The target is the RNA polymerase sigma factor 70 region 4 type 2 domain-containing protein from Flavobacteriaceae, with this sequence: MSLNNEEIIWSLFLQGDTNAFSLLFKKYYSPLYNYGIKLCSNTCVTEDCLQGFFVYLYENRNTIGEVKNIKAYLFISFRRTLFSALKKERNFTDLNSDTQNSSNFEFSPEELKIHQEISFAQTSSITLILNTLAPREREVIYLKYFGALSMSEIASTMDISYQSVLNTLQKAFSKIRKTIENNLLSAILKK

The starting design was a 63-residue minibinder: SKELKREYRSQASTVYGLILIFKPNPDDPDQISFPDYAKLKRDFVSELRRLYKIIKKAEKEAN

Structure prediction before any mutation:
Amino acid sequence: MSLNNEEIIWSLFLQGDTNAFSLLFKKYYSPLYNYGIKLCSNTCVTEDCLQGFFVYLYENRNTIGEVKNIKAYLFISFRRTLFSALKKERNFTDLNSDTQNSSNFEFSPEELKIHQEISFAQTSSITLILNTLAPREREVIYLKYFGALSMSEIASTMDISYQSVLNTLQKAFSKIRKTIENNLLSAILKK
Amino acid sequence: SKELKREYRSQASTVYGLILIFKPNPDDPDQISFPDYAKLKRDFVSELRRLYKIIKKAEKEAN
């Protein structure tokens, strides 16, 4: 198993190379930002947390050390940072119940534009179908196919078992098939 | 029916887009152990073919 480009960049970053840090920032800022927005729908909190997260990474690089999976580490660590910040915000606001917090984790047509093979005409319909999924199902789909995380990386990021990730994906695909079937049947019965 | 054919084609286009999104990444280590993509693709295409036959039959009977 040879070192890949990302493992080399991570090693240089740990040694204090500022160009390596810049490359990590360039590569991961947008994916982590988009993930943060889906988790909380708050641009200000997400931006503050993400900027602070990268500052923390750089300042504490000597403590972090070698990691087996760089992408998973970054997603796990950012997710934890964001939820900690969101918890602090609740503790500062009125103690009225926010127990019905919904992480919407909604897909948007803009995300589908990144896939150059998908036309604008397709994006609206696909977004509607994906957003029929439960929030946990949407998060797993996002991390797998938009974040390009492996199932073991997703399991670590969401703090659930590998089997739970697999079951969630299978449920999501089943719901997508049923939604498509119902849409086609509805079009036929409408006439 | 003109509107029914248009709706079918819209749904088929949507299904094709979903297949592209769920296409396995060759660099993904889970790709070999996740057989559901092939089944998903097969089931989607099969369902579209089934419904296309229903539409075609309904058109013949209307004439």

The site was a largely helical surface, where the target's hydrophobic I126, F173, I176, I180, L184 and I188 lay alongside its charged K144, R177 and E181. The binder rested its first and third helices there, with a short helix and loops between them. All the structures and outcomes here were computed from models of the interface, and none was measured. Mutations are always in the binder, and each mutant is compared with the template, the best design up to that point.

The first mutant, E3V with L4R, was predicted to bind worse. The binder's E3 had only grazed the target's K191, while L4 lay against the target's I188. Arginine may suit that greasy neighbour poorly, but the mutant could not be placed reliably, and the starting design remained the template.

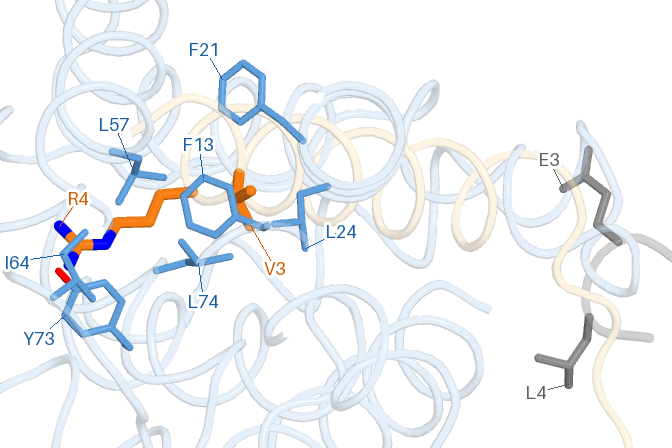
L4R and E3V overlaid on the earlier pose, with old side chains in gray, new ones in orange, and target residues including F21, L24 and L57 in blue. The close-ups each come from a single predicted structure, whose polar contacts are dashed; the text goes by what most predictions agree on, which may be fewer bonds.

With Q11M and K60A, the modelled interaction got stronger. Glutamine 11 had touched the target's L184, and methionine reached I180 and N183 as well. Position 60 made no lasting contact either way. A flexible, nonpolar chain on a hydrophobic patch is the likelier explanation, though it was not tested alone. Both mutations entered the template.

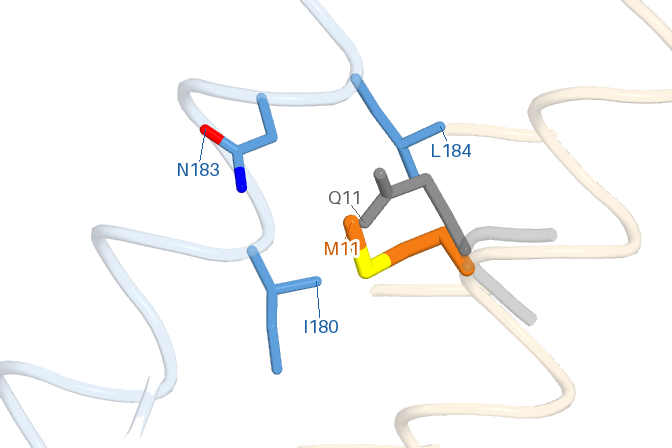
Q11M with the target's I180, N183 and L184.

I54M was predicted to be tolerated, with no real change. This third-helix side chain traded the target's I188 for L185, one hydrophobic partner for another. The template kept isoleucine.

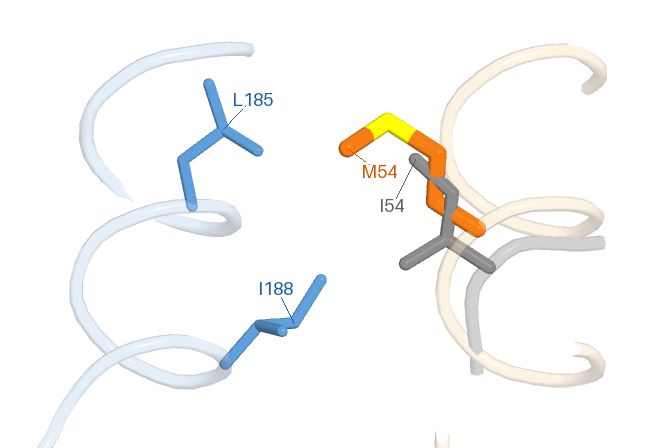
I54M with the target's L185 and I188.

G17I together with F34L was predicted to be severely damaging. The binder's G17 had sat just within reach of the target's I118, Q122 and I126, and its loop residue F34 had rested on M151, L166 and L169. Isoleucine may have crowded the first spot, but no dependable pose emerged to show it.

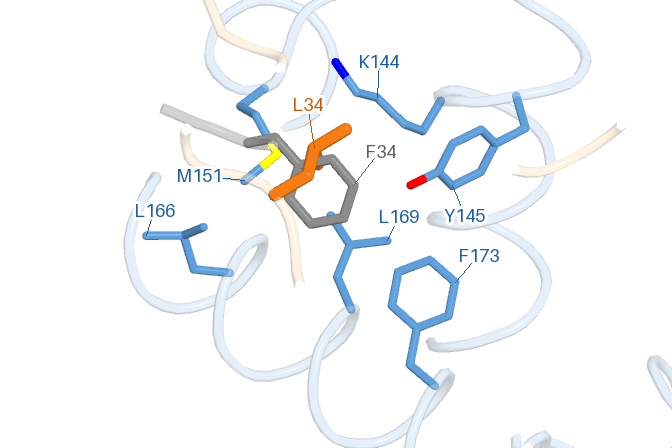
F34L with target residues including M151, L166 and L169.

The modelled interaction became far weaker with L4I and F22Q. The binder's L4 had touched the target's A187 and I188, while F22 nestled among I141, Y145, F173 and I176. The new arrangement was uncertain. Replacing a ring with a polar amide in that hydrophobic pocket seems the more drastic of the two changes.

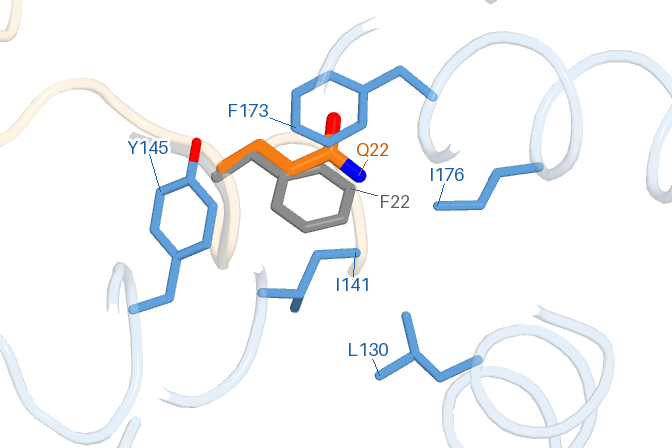
F22Q with the target's I141, Y145, F173 and I176.

The mutant carrying T14D and V15I was predicted to bind worse. On the first helix, threonine 14 had lain against the target's S125 and I126, whereas aspartate hydrogen-bonded to S125 and touched I129. Position 15 kept its contact with the target's I180. A charge beside isoleucines may have cost more than the hydrogen bond returned, although the extra bulk at 15 could also have mattered.

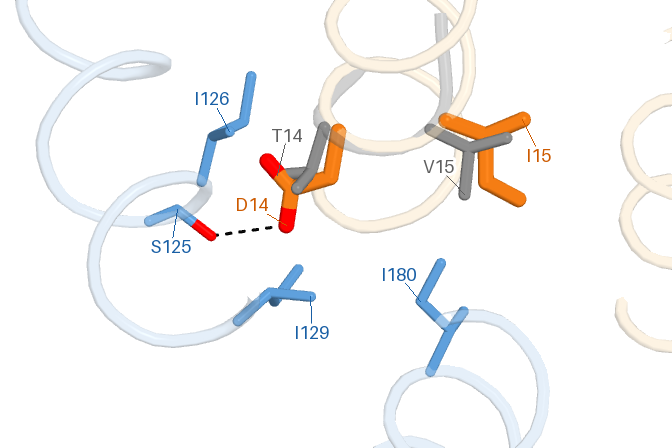
T14D and V15I with the target's S125, I126, I129 and I180.

L18V alone weakened the modelled interaction. Leucine had reached from the first helix to the target's I126, I129 and L130, but valine only brushed I126, I176 and I180. It was probably too short to fill the space, so leucine stayed.

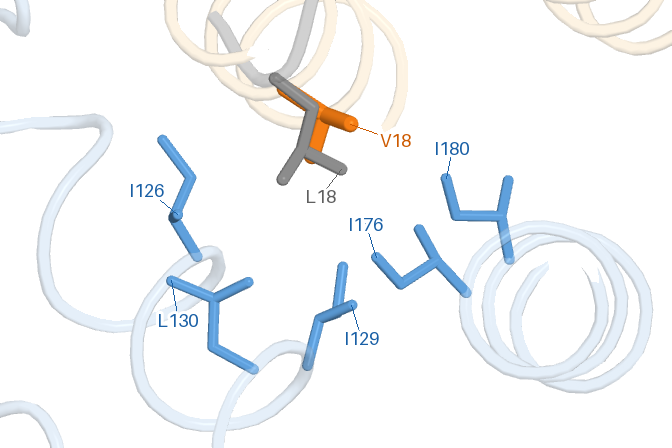
L18V with the target's I126, I129, L130, I176 and I180.

Y8F with F34H was predicted to be advantageous. Position 8 shed its hydroxyl and still lay on the target's L184. Histidine 34 gave up phenylalanine's packing against the target's M151, L166 and L169, and merely skimmed K144 and M151. These contacts do not explain the gain, and neither mutation can claim it alone. Both joined the template.

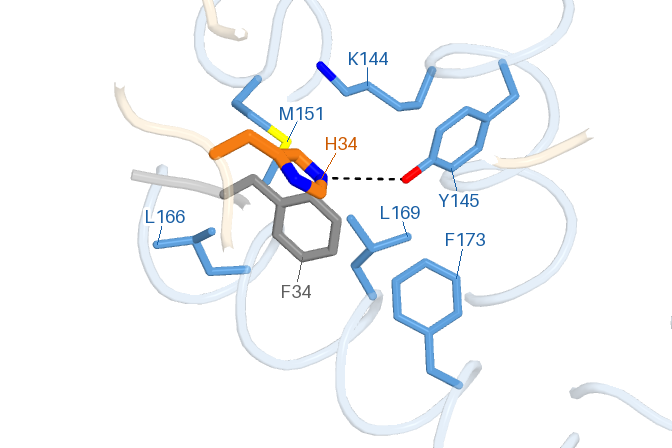
F34H with target residues including K144, M151, L166 and L169.

Next came L18M with F44W, which was predicted to bind much worse. Methionine 18 added the target's I129 to the existing contact with I126. On the third helix, tryptophan 44 met the same target residues as phenylalanine had: I176, R177 and I180. Elsewhere, the binder's T14 lost a hydrogen bond to the target's S125. Perhaps the larger ring strained the fit, but the contacts hardly account for so large a drop.

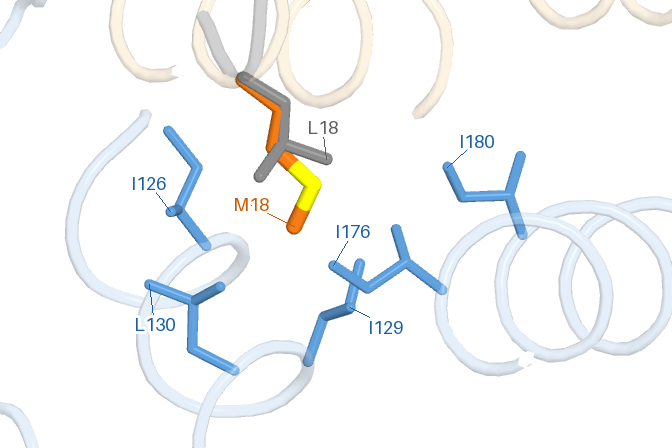
L18M with target residues including I126, I129 and L130.

F22Y, on its own, made the modelled interaction far weaker. Phenylalanine had been surrounded by the target's I141, Y145, F173 and I176, and with tyrosine the binder found no trustworthy placement. The only addition was a hydroxyl, which suggests that this pocket had little room for it or no partner to satisfy it.

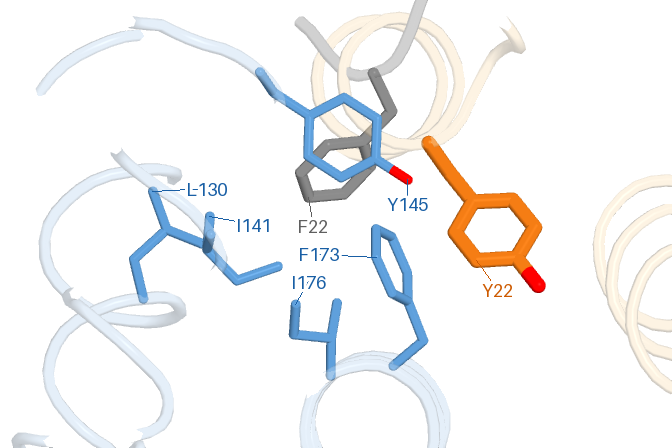
F22Y with the target's I141, Y145, F173 and I176.

L20H left predicted binding about level. Leucine had touched the target's loop at E117 and I118. Histidine kept I118 and hydrogen-bonded to the backbone of Q116, apparently a fair exchange of packing for a polar contact. The template was unchanged.

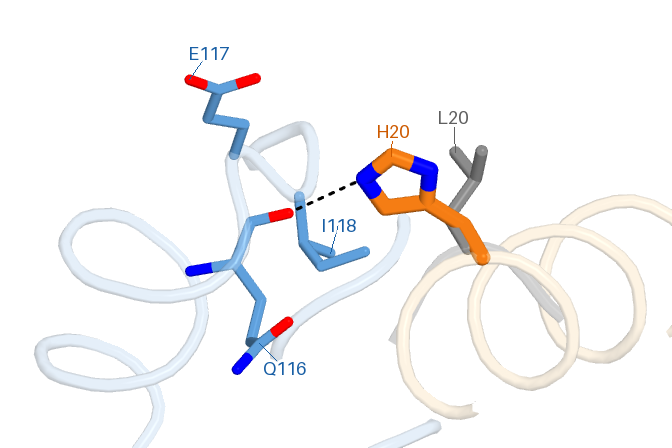
L20H with the target's Q116, E117 and I118.

Combining G17A and L51I was predicted to be damaging. Alanine 17 pressed on the target's I118, Q122 and I126, which glycine had scarcely reached. On the third helix, leucine 51 had spanned the target's E181, L184 and L185, and isoleucine kept only L184. Crowding at 17 or lost coverage at 51 could each be responsible.

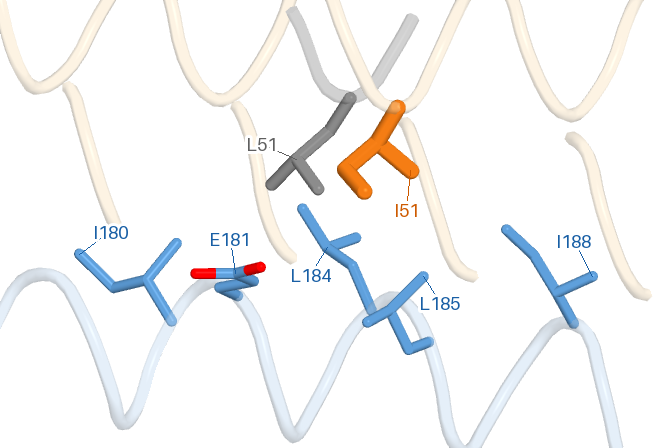
L51I with target residues including E181, L184 and L185.

F22Y paired with N25K was predicted to bind far worse. The binder's loop residue N25 had made no consistent target contact, and the mutant's pose was unreliable. Tyrosine in the phenylalanine pocket had been enough for such a loss before, and lysine did not rescue it.

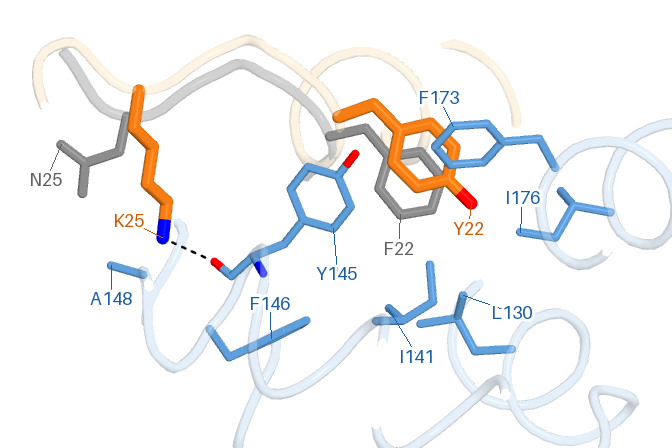
F22Y and N25K with target residues including Y145, F146, A148 and F173.

With E7R and F44L, the modelled interaction held roughly steady. Glutamate 7 had touched the target's A187, and arginine added a hydrogen bond to its backbone but came near the like-charged K190. Leucine 44 kept the target's R177 and I180 while losing I176. Gains and losses may have cancelled, and neither mutation was carried forward.

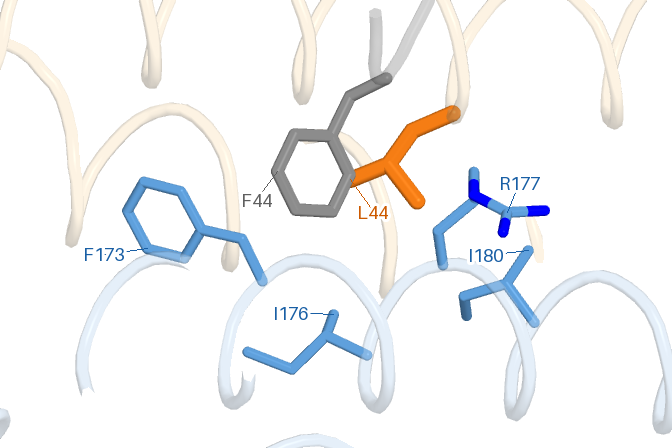
F44L with the target's F173, I176, R177 and I180.

V15R with H34I was predicted to be highly damaging. The binder's V15 had sat on the target's I180, while H34 lay lightly near K144 and M151. A long, charged side chain against isoleucine is a plausible cause, but without a credible pose that remains a guess.

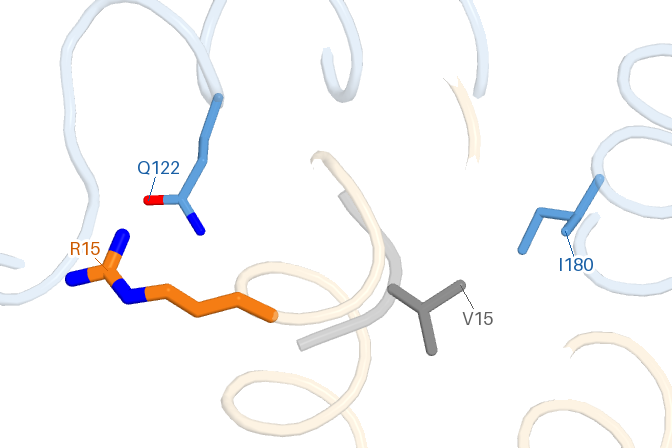
V15R overlaid on the earlier pose, with the target's Q122 and I180.

For D28N with E47Y, the modelled interaction got much weaker. The binder's loop residue D28 had formed a salt bridge with the target's K144, and E47 had been close to the like-charged E181. Asparagine cannot make that bridge, and tyrosine removed a possible repulsion but added bulk. The pose was too uncertain to tell which mattered.

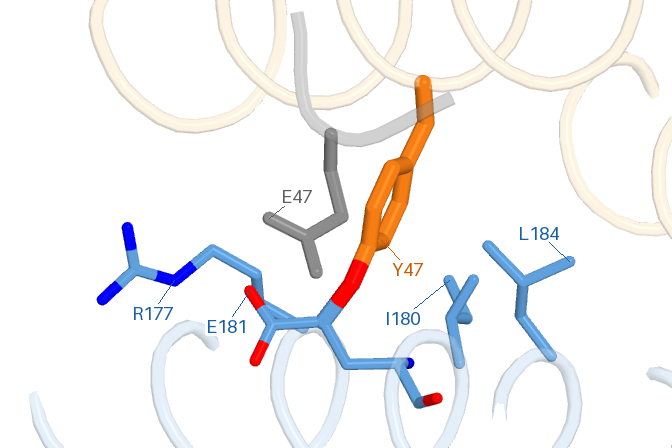
E47Y with the target's R177, I180, E181 and L184.

K41V was predicted to bind better. Lysine, on the third helix, had made no stable target contact, whereas valine packed against the target's F173. The pose shifted too: the binder's E7 gained a salt bridge to the target's K190, and F8 reached A187 and I188, while M11 left I180. A small hydrophobic side chain seems to have let the binder settle differently, and this mutant became the template.

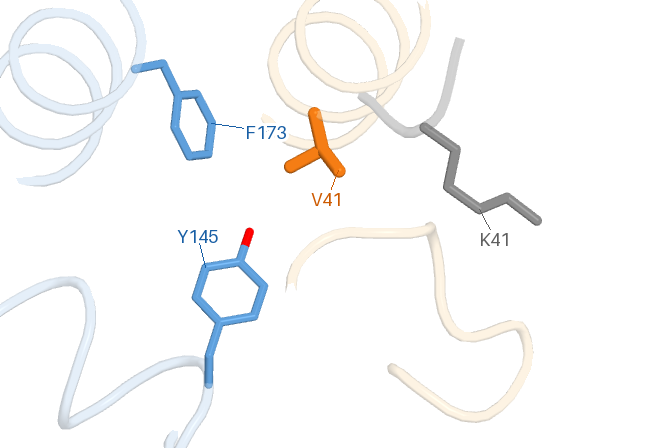
K41V with the target's Y145 and F173, the old binder overlaid on the new pose.

That design was the best overall. It carried Y8F, Q11M, F34H, K41V and K60A, had a confidently modelled interface, and was predicted to bind far better than the start: SKELKREFRSMASTVYGLILIFKPNPDDPDQISHPDYAKLVRDFVSELRRLYKIIKKAEAEAN

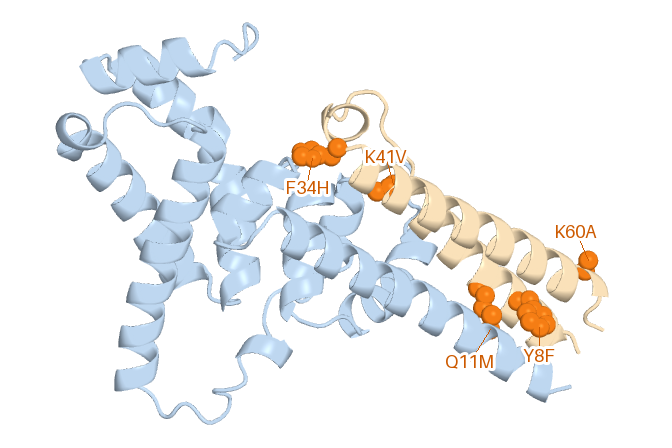
The final complex, with the target in pale blue, the binder in pale orange and the changed side chains as orange spheres.

What the predictions favor against this target is a closely fitted hydrophobic core. Single mutations gave the clearest lessons: the binder did best with phenylalanine at 22 in the target's I141, Y145, F173 and I176 pocket, leucine at 18 against I126, and valine at 41 against F173. In the final model, the binder's L40 and F44 also covered the target's F173, its V15 and L51 met I180, and its F8 and M11 lay over L184 and A187.

Around that core, the final model paired the binder's D28 and D30 with the target's K144, E7 with K190, and R50 with E181. The binder's S13, T14 and H34 hydrogen-bonded to the target's Q122, S125 and Y162, respectively, though none of these polar pairings was tested alone. Binder positions 20 and 54 allowed some variation.

The predictions argue against a polar group at 22 or a shorter side chain at 18. More tentatively, since these mutations came in pairs, they discourage charge at 4, 14 or 15, anything larger than glycine at 17, tryptophan at 44, and losing the acid at 28.